Student: What surface does this minibinder cover on its target, a DUF1330 domain-containing protein from Pseudomonadota?

The target sequence is: MLKNKAAYLLFSFSQSENMKGFGTYARIADVILKKFGGELIIAGANASSISTFEGCWPAETGLSMIQFPSRQHLEDFWNCTEYQEIIEMRTNILKPNFTIGFSNK

The 94-residue starting binder is: SAYVRILESIASLIRFAIAEARSSGNEDLLESAQQSLAIVESSIAIGDPDNENALSIDDALFPMIVLSAKTLDPAAKAEIDRRFEEIVAEAEAN

Structure prediction before any mutation:
Amino acid sequence: MLKNKAAYLLFSFSQSENMKGFGTYARIADVILKKFGGELIIAGANASSISTFEGCWPAETGLSMIQFPSRQHLEDFWNCTEYQEIIEMRTNILKPNFTIGFSNK
Amino acid sequence: SAYVRILESIASLIRFAIAEARSSGNEDLLESAQQSLAIVESSIAIGDPDNENALSIDDALFPMIVLSAKTLDPAAKAEIDRRFEEIVAEAEAN
């Protein structure tokens, strides 16, 4: 039996002092990512739960990860019109550090 | 009011997550759920959605997405998700 390799959307953001309005983004985004099989598997690990062994991790920076069934599901989620229309709701509140997708081919 | 009633439903669901965290020894879930409960209870005490210190219903619901992700037991996770959807449906009806 052939299995698709899971893909991961890994994203990092600077915490905002004012999170007002983020819940509206989060609710809409949760509906959209579930349509593409996404599952939030790391929910906002913050700096106090992150160990830096090599390299640099910016202070006051969080980390989240969503698992998708395949690289195609992840890319379709990111590129869909519904998600693209709400990105600014997130970035107006949480300044992104990085957002990357990856998989084992 | 409908606002307070919905927040009380959210608080009740957070308490379910706290009970699950204690039963399973899940310290990550417990810490997050206790912090979320305190904030929701503060908004219940204010009781006025127009107060700048009160959470909107969407902002009060957001922690449940995080708590579901931190819940390891599949049955507990499914129950959180089911009740979350019920609360969303109630909020949209009002």

Tutor: It covers a target helix bearing F22, G23, T24, A26, R27 and D30, the preceding loop at G21, and a neighboring strand and loop at L40 and A43. The binder lays its third helix across this patch, with D58 and D59 at one end, followed by F62, I65, V66 and A69. All structures and outcomes here are computed, with each verdict resting on a predicted interface score rather than an experiment. Each round is compared with the baseline, the best design so far.

Student: Round 1 makes F62Y and L72K in the binder. What happens?

Tutor: The score is about level, so the baseline stays. Tyrosine keeps the ring's contacts with target F22 and A26 and adds G23, while binder K70 comes against target A43. Loop position 72 makes no lasting contact as leucine or lysine. The site appears to have room for a hydroxyl on the ring.

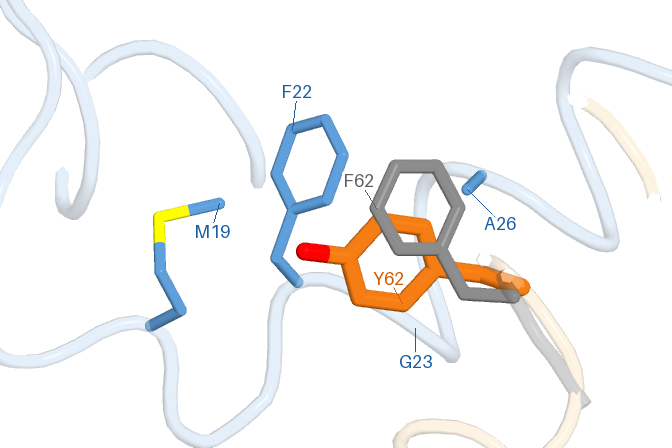
F62Y is shown with the old side chain in gray, the new one in orange, and target M19, F22, G23 and A26 in blue. These views use one predicted model apiece and draw its polar contacts as dashes; the text follows the consensus of the predictions, so the two can differ.

Student: What about D50R with D81K in round 2?

Tutor: This pair is superior by the score and becomes the baseline. In the fourth helix, D81 has no stable partner, whereas K81 forms a salt bridge with target E39. Loop position 50 stays off the target either way. Placing a positive charge near E39 is a plausible benefit, but the mutations arrive together, so neither can take the credit.

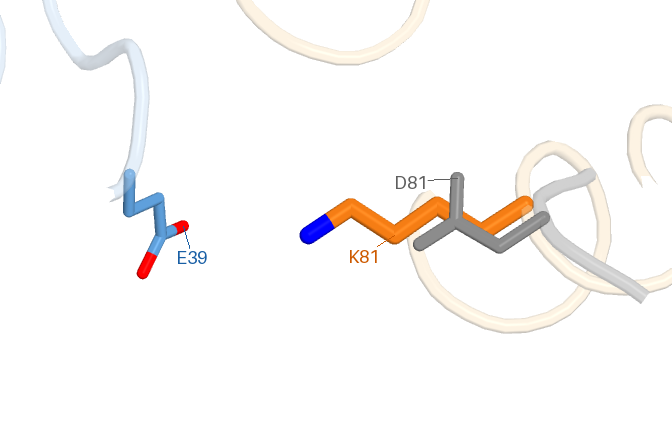
D81K is shown with target E39.

Student: Round 3 tries D58S. How does it compare?

Tutor: It is far inferior by the score. D58 rests against target G23, T24 and R27, hydrogen bonding to T24 and pairing with the charge of R27. With serine, the binder cannot be placed reliably. A shorter, neutral side chain probably cannot sustain that network.

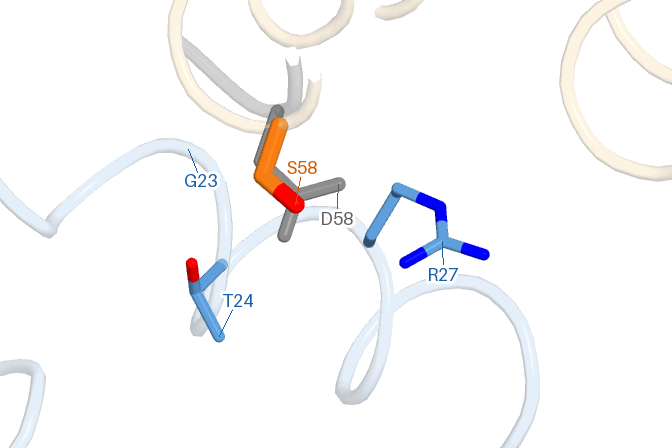
D58S appears beside target G23, T24 and R27.

Student: And V66M in round 4?

Tutor: By the score it is inferior, so valine stays. Both side chains lie against target A43, and the contacts do not explain the difference. Compact valine may simply fit better than long, flexible methionine.

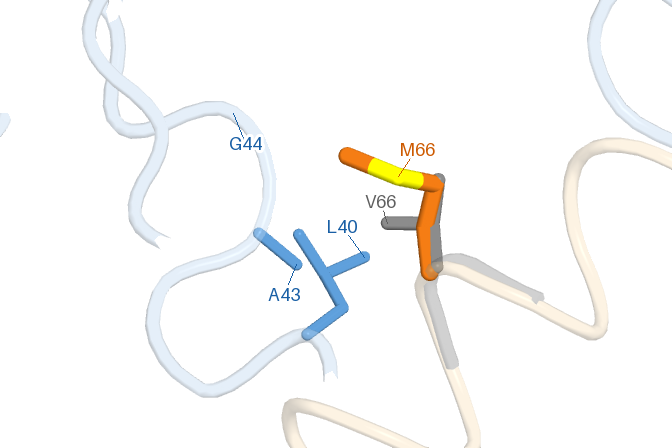
V66M is drawn with target L40, A43 and G44.

Student: Round 5 combines F62V and A69K. What is the result?

Tutor: The variant is far inferior by the score, with no dependable predicted arrangement. Valine removes the ring that meets target F22 and A26, and lysine puts a long, charged chain where alanine meets target L40. Either could disrupt the fit, and this round cannot separate them.

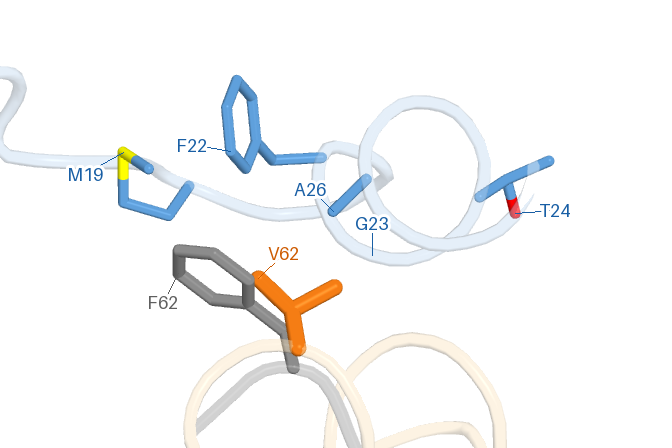
F62V is overlaid on the earlier design's pose, near target M19, F22, G23, T24 and A26.

Student: What does I65V do in round 6?

Tutor: It proves far inferior by the score. I65 sits against target A26 and D30, while valine only grazes L40 and A43. Binder V66 and A69 lose their packing, and binder E85 loses its salt bridge to target K34. Valine is just one carbon smaller, which suggests that isoleucine's reach helps seat the whole helix.

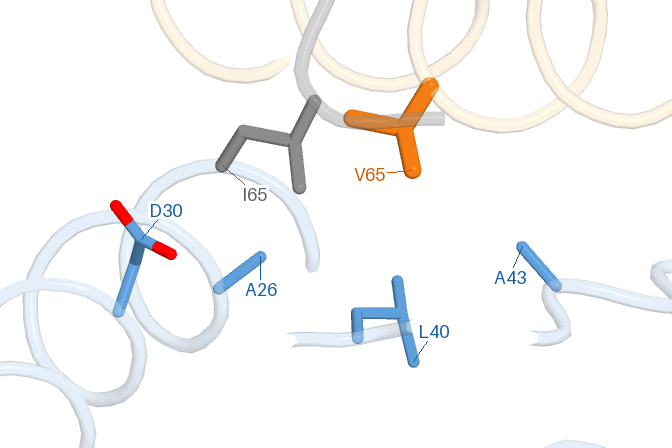
I65V is shown among target A26, D30, L40 and A43.

Student: Round 7 makes E52V in a binder loop. How does that fare?

Tutor: Far inferior, by the score. E52 only brushes target K20, yet with valine the placement of the binder becomes uncertain. So faint a contact hardly explains so large a drop. Glutamate might supply longer-range attraction or support the loop's shape.

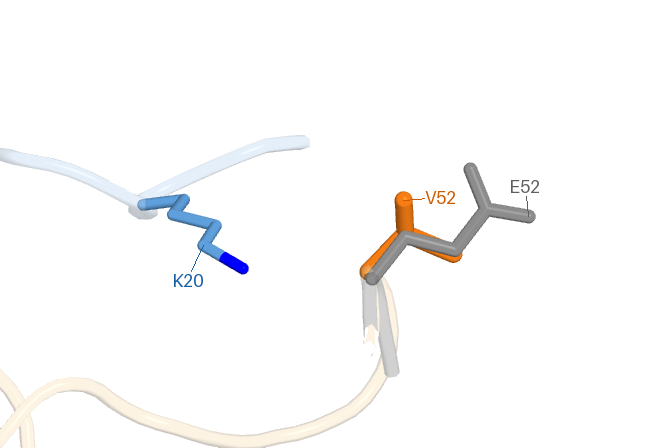
E52V appears with target K20.

Student: What comes of V66D in round 8?

Tutor: The score rates it far inferior. Aspartate scarcely reaches target A43, where valine fits closely, and binder I65 and A69 lose contact with target D30 and L40 respectively. A charge is probably costly in this nonpolar spot. Together with V66M, this points to a need for both compactness and hydrophobicity.

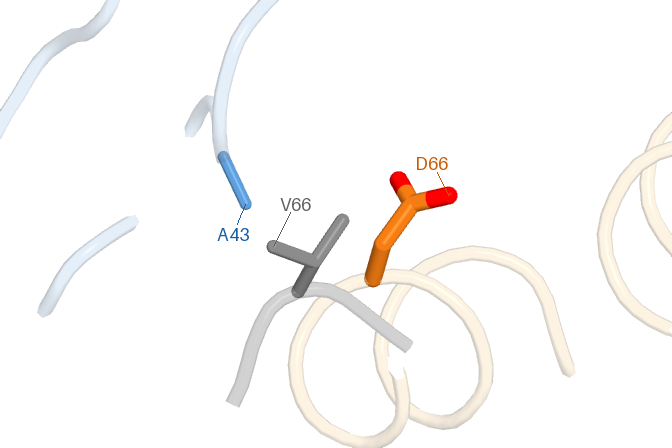
V66D is drawn beside target A43.

Student: Round 9 tries F84Y in the fourth helix. What changes?

Tutor: The design is superior by the score, and Y84 joins the baseline. Phenylalanine has no persistent target contact, while tyrosine lightly touches target R27 and D30. Its hydroxyl may suit that charged edge better than a bare ring does, although no specific hydrogen bond is evident.

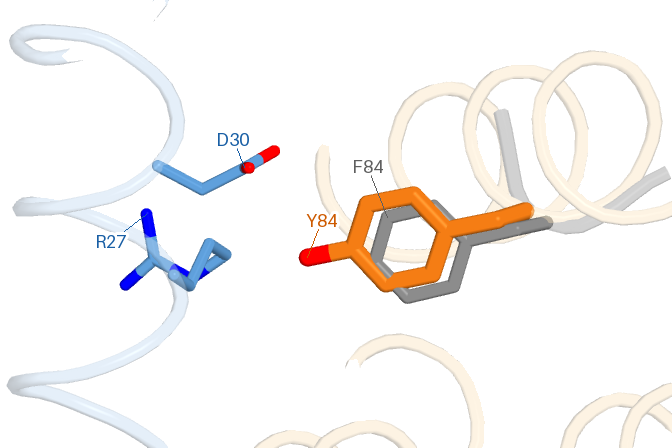
F84Y is shown with target R27 and D30.

Student: And round 10, with M64L in the third helix?

Tutor: That is superior by the score and is carried forward. Neither residue steadily touches the target, so the contacts offer no explanation. Leucine favors helices and is less flexible than methionine, so it may steady the helix that carries the main contacts.

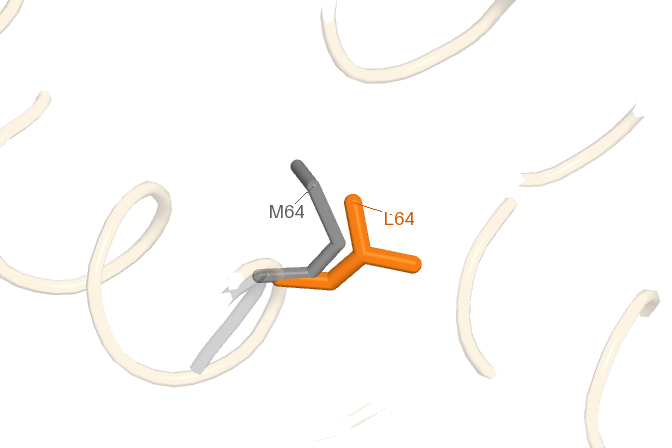
M64L is shown with no target residue close enough to draw.

Student: Round 11 pairs I65V with Y84F. Where does it rank?

Tutor: It ranks far inferior by the score. Position 65 trades its packing on target A26 and D30 for a glancing touch on L40, and position 84 no longer reaches R27 or D30. The binder shifts, separating its A69 from target L40 and its E85 from target K34 and D30. Rounds 6 and 9 suggest that both mutations contribute.

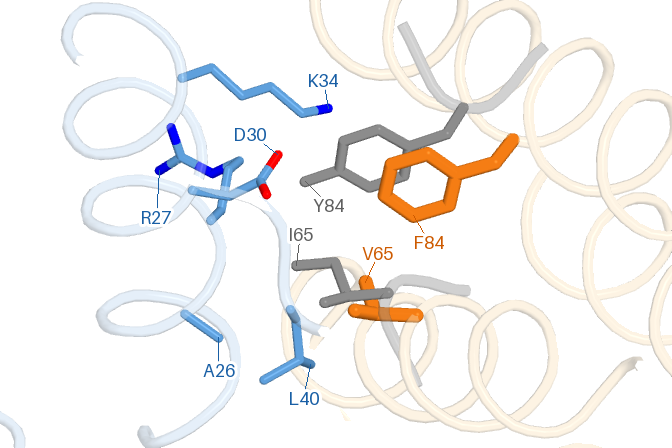
I65V and Y84F appear with target A26, R27, D30, K34 and L40.

Student: How does F62R do in round 12?

Tutor: By the score it is far inferior, and no convincing complex emerges. Phenylalanine offers a flat, nonpolar face to target F22 and A26. Arginine is also large, but its charged tip prefers water, so size alone seems insufficient here.

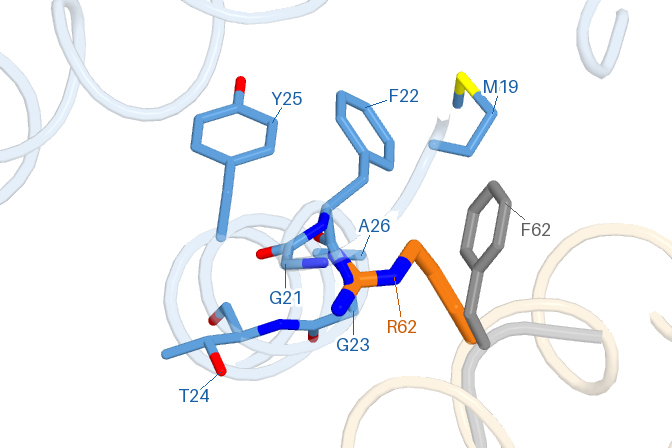
F62R is overlaid on the earlier design's pose, with target residues including F22, G23, Y25 and A26.

Student: Round 13 makes D59K. What follows?

Tutor: A far inferior design by the score. D59 hydrogen bonds to the backbone of target G21 and G23, and with lysine the binder has no reliable position. The target helix begins here, and helix starts expose backbone NH groups that welcome a negative charge. Lysine cannot accept those bonds, which likely explains the drop.

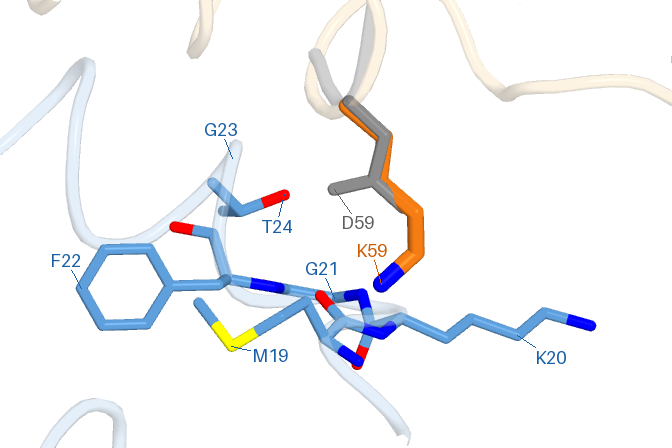
D59K is overlaid on the earlier design's pose, beside target M19 through T24.

Student: What about D58L and L61A in round 14?

Tutor: Together they are far inferior by the score and leave the docking uncertain. Leucine cannot reproduce the polar bonds from D58 to target T24 and R27, and alanine shortens a side chain that skims R27. Given D58S, losing aspartate could be enough, but the effect of L61A is not isolated.

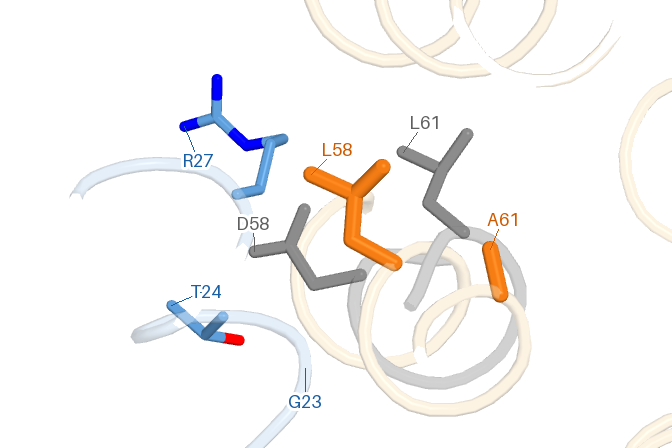
D58L and L61A are drawn with target G23, T24 and R27.

Student: Round 15 tries D59L. How does it score?

Tutor: It comes out far inferior, without a trustworthy placement. Leucine has roughly the branched shape of aspartate but no oxygen to accept hydrogen bonds from target G21 and G23. The trouble with D59K therefore seems to go beyond its positive charge.

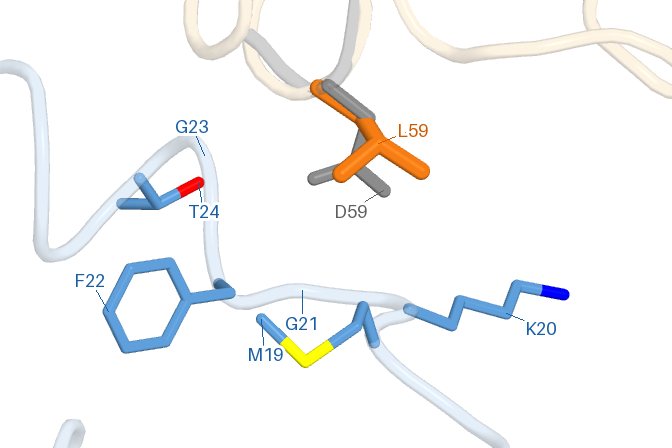
D59L is laid onto the earlier design's pose, next to target M19 through T24.

Student: Round 16 brings E52Q and A69R. What is the verdict?

Tutor: Far inferior by the score. Q52 gives up the light touch on target K20. Where alanine nestles against target L40, R69 hydrogen bonds to the backbone of L40 and I41 and leans on I41. Meanwhile, binder I65 leaves target A26, and binder K81 loses its bridge to E39. New bonds can evidently come with a poorer fit elsewhere, though either mutation could be responsible.

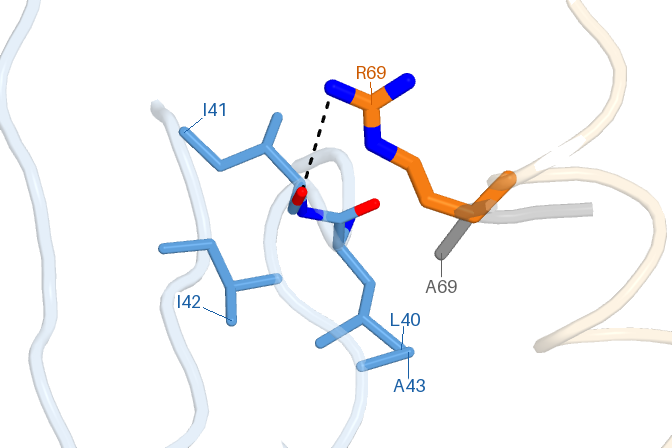
A69R is shown with target L40, I41, I42 and A43.

Student: And D59Q in round 17?

Tutor: The score marks it far inferior, and the predicted complex is unreliable. Glutamine can accept hydrogen bonds, but it is neutral and longer than aspartate. Taken with lysine and leucine, it suggests that the target backbone at G21 and G23 prefers a short, negatively charged acceptor.

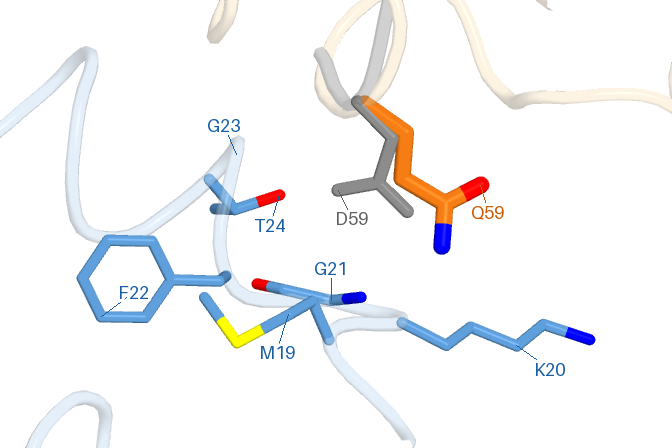
D59Q is superimposed on the earlier design's pose, alongside target M19 through T24.

Student: Round 18 makes K81T. What does that do?

Tutor: It roughly ties by the score, so K81 stays. Threonine loses the salt bridge to target E39 and just reaches K34. Binder E85 also ceases to sit near the like charge of target D30. These changes may offset each other, or the bridge may matter little. The gain in round 2 could thus reflect removing D81, or adding R50.

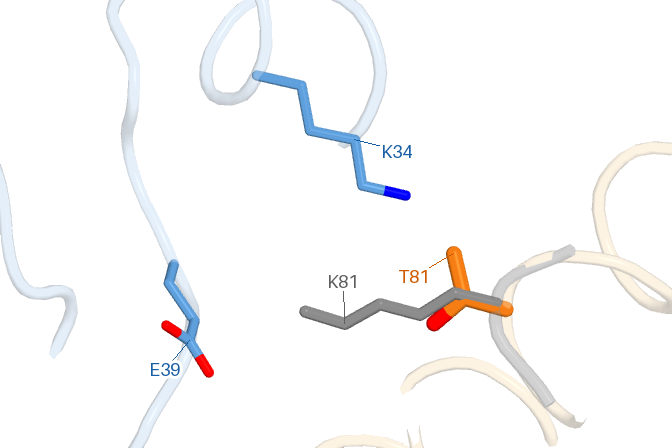
K81T appears with target K34 and E39.

Student: Round 19 tries F62Y alone. How does it compare?

Tutor: It is about even by the score, and F62 remains. Both rings lie against target F22 and A26. This agrees with round 1: the aromatic ring seems to be what counts, and the hydroxyl brings no clear advantage.

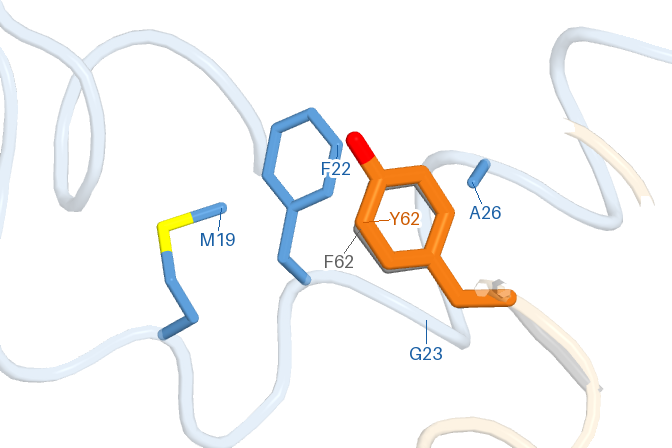
F62Y is drawn with target M19, F22, G23 and A26.

Student: Which design is best overall?

Tutor: The baseline from round 10, carrying D50R, M64L, D81K and F84Y. It is far superior to the start by the score, and its interface is predicted with confidence.

Its sequence is: SAYVRILESIASLIRFAIAEARSSGNEDLLESAQQSLAIVESSIAIGDPRNENALSIDDALFPLIVLSAKTLDPAAKAEIKRRYEEIVAEAEAN

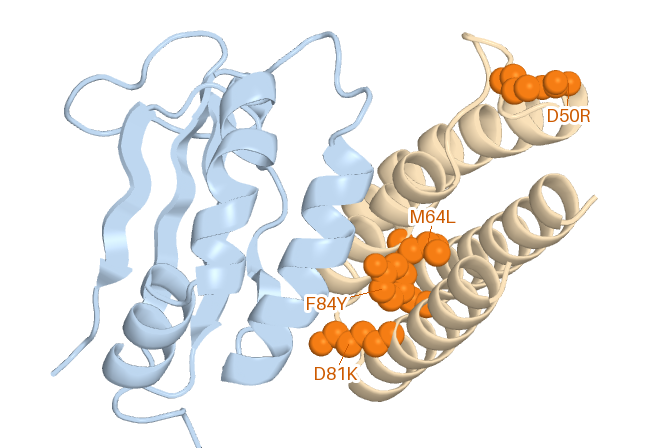
The whole final complex shows the target in pale blue and the binder in pale orange, with side chains that differ from the start as orange spheres.

Student: So what does this target want from a binder?

Tutor: The predictions favor a helix with an acidic end and a closely fitted nonpolar face. Aspartate is preferred at binder position 58, for target T24 and R27, and at 59, for the backbone where the target helix starts. The face calls for an aromatic ring at 62 against target F22 and A26, isoleucine at 65 against A26 and D30, and compact valine at 66 against A43. Alanine at 69 appears to suit target L40, although its replacements come only in paired mutations.

Alongside, the binder's fourth helix pairs K81, E85 and E92 with target E39, K34 and R27 respectively, and rests V88 on R27. Of these positions only 81 is varied, and it tolerates threonine. The predictions also favor binder Y84, L64 and E52, despite little or no direct contact. They argue against replacing either aspartate, putting arginine at 62, shortening 65, or giving 66 a longer or acidic side chain.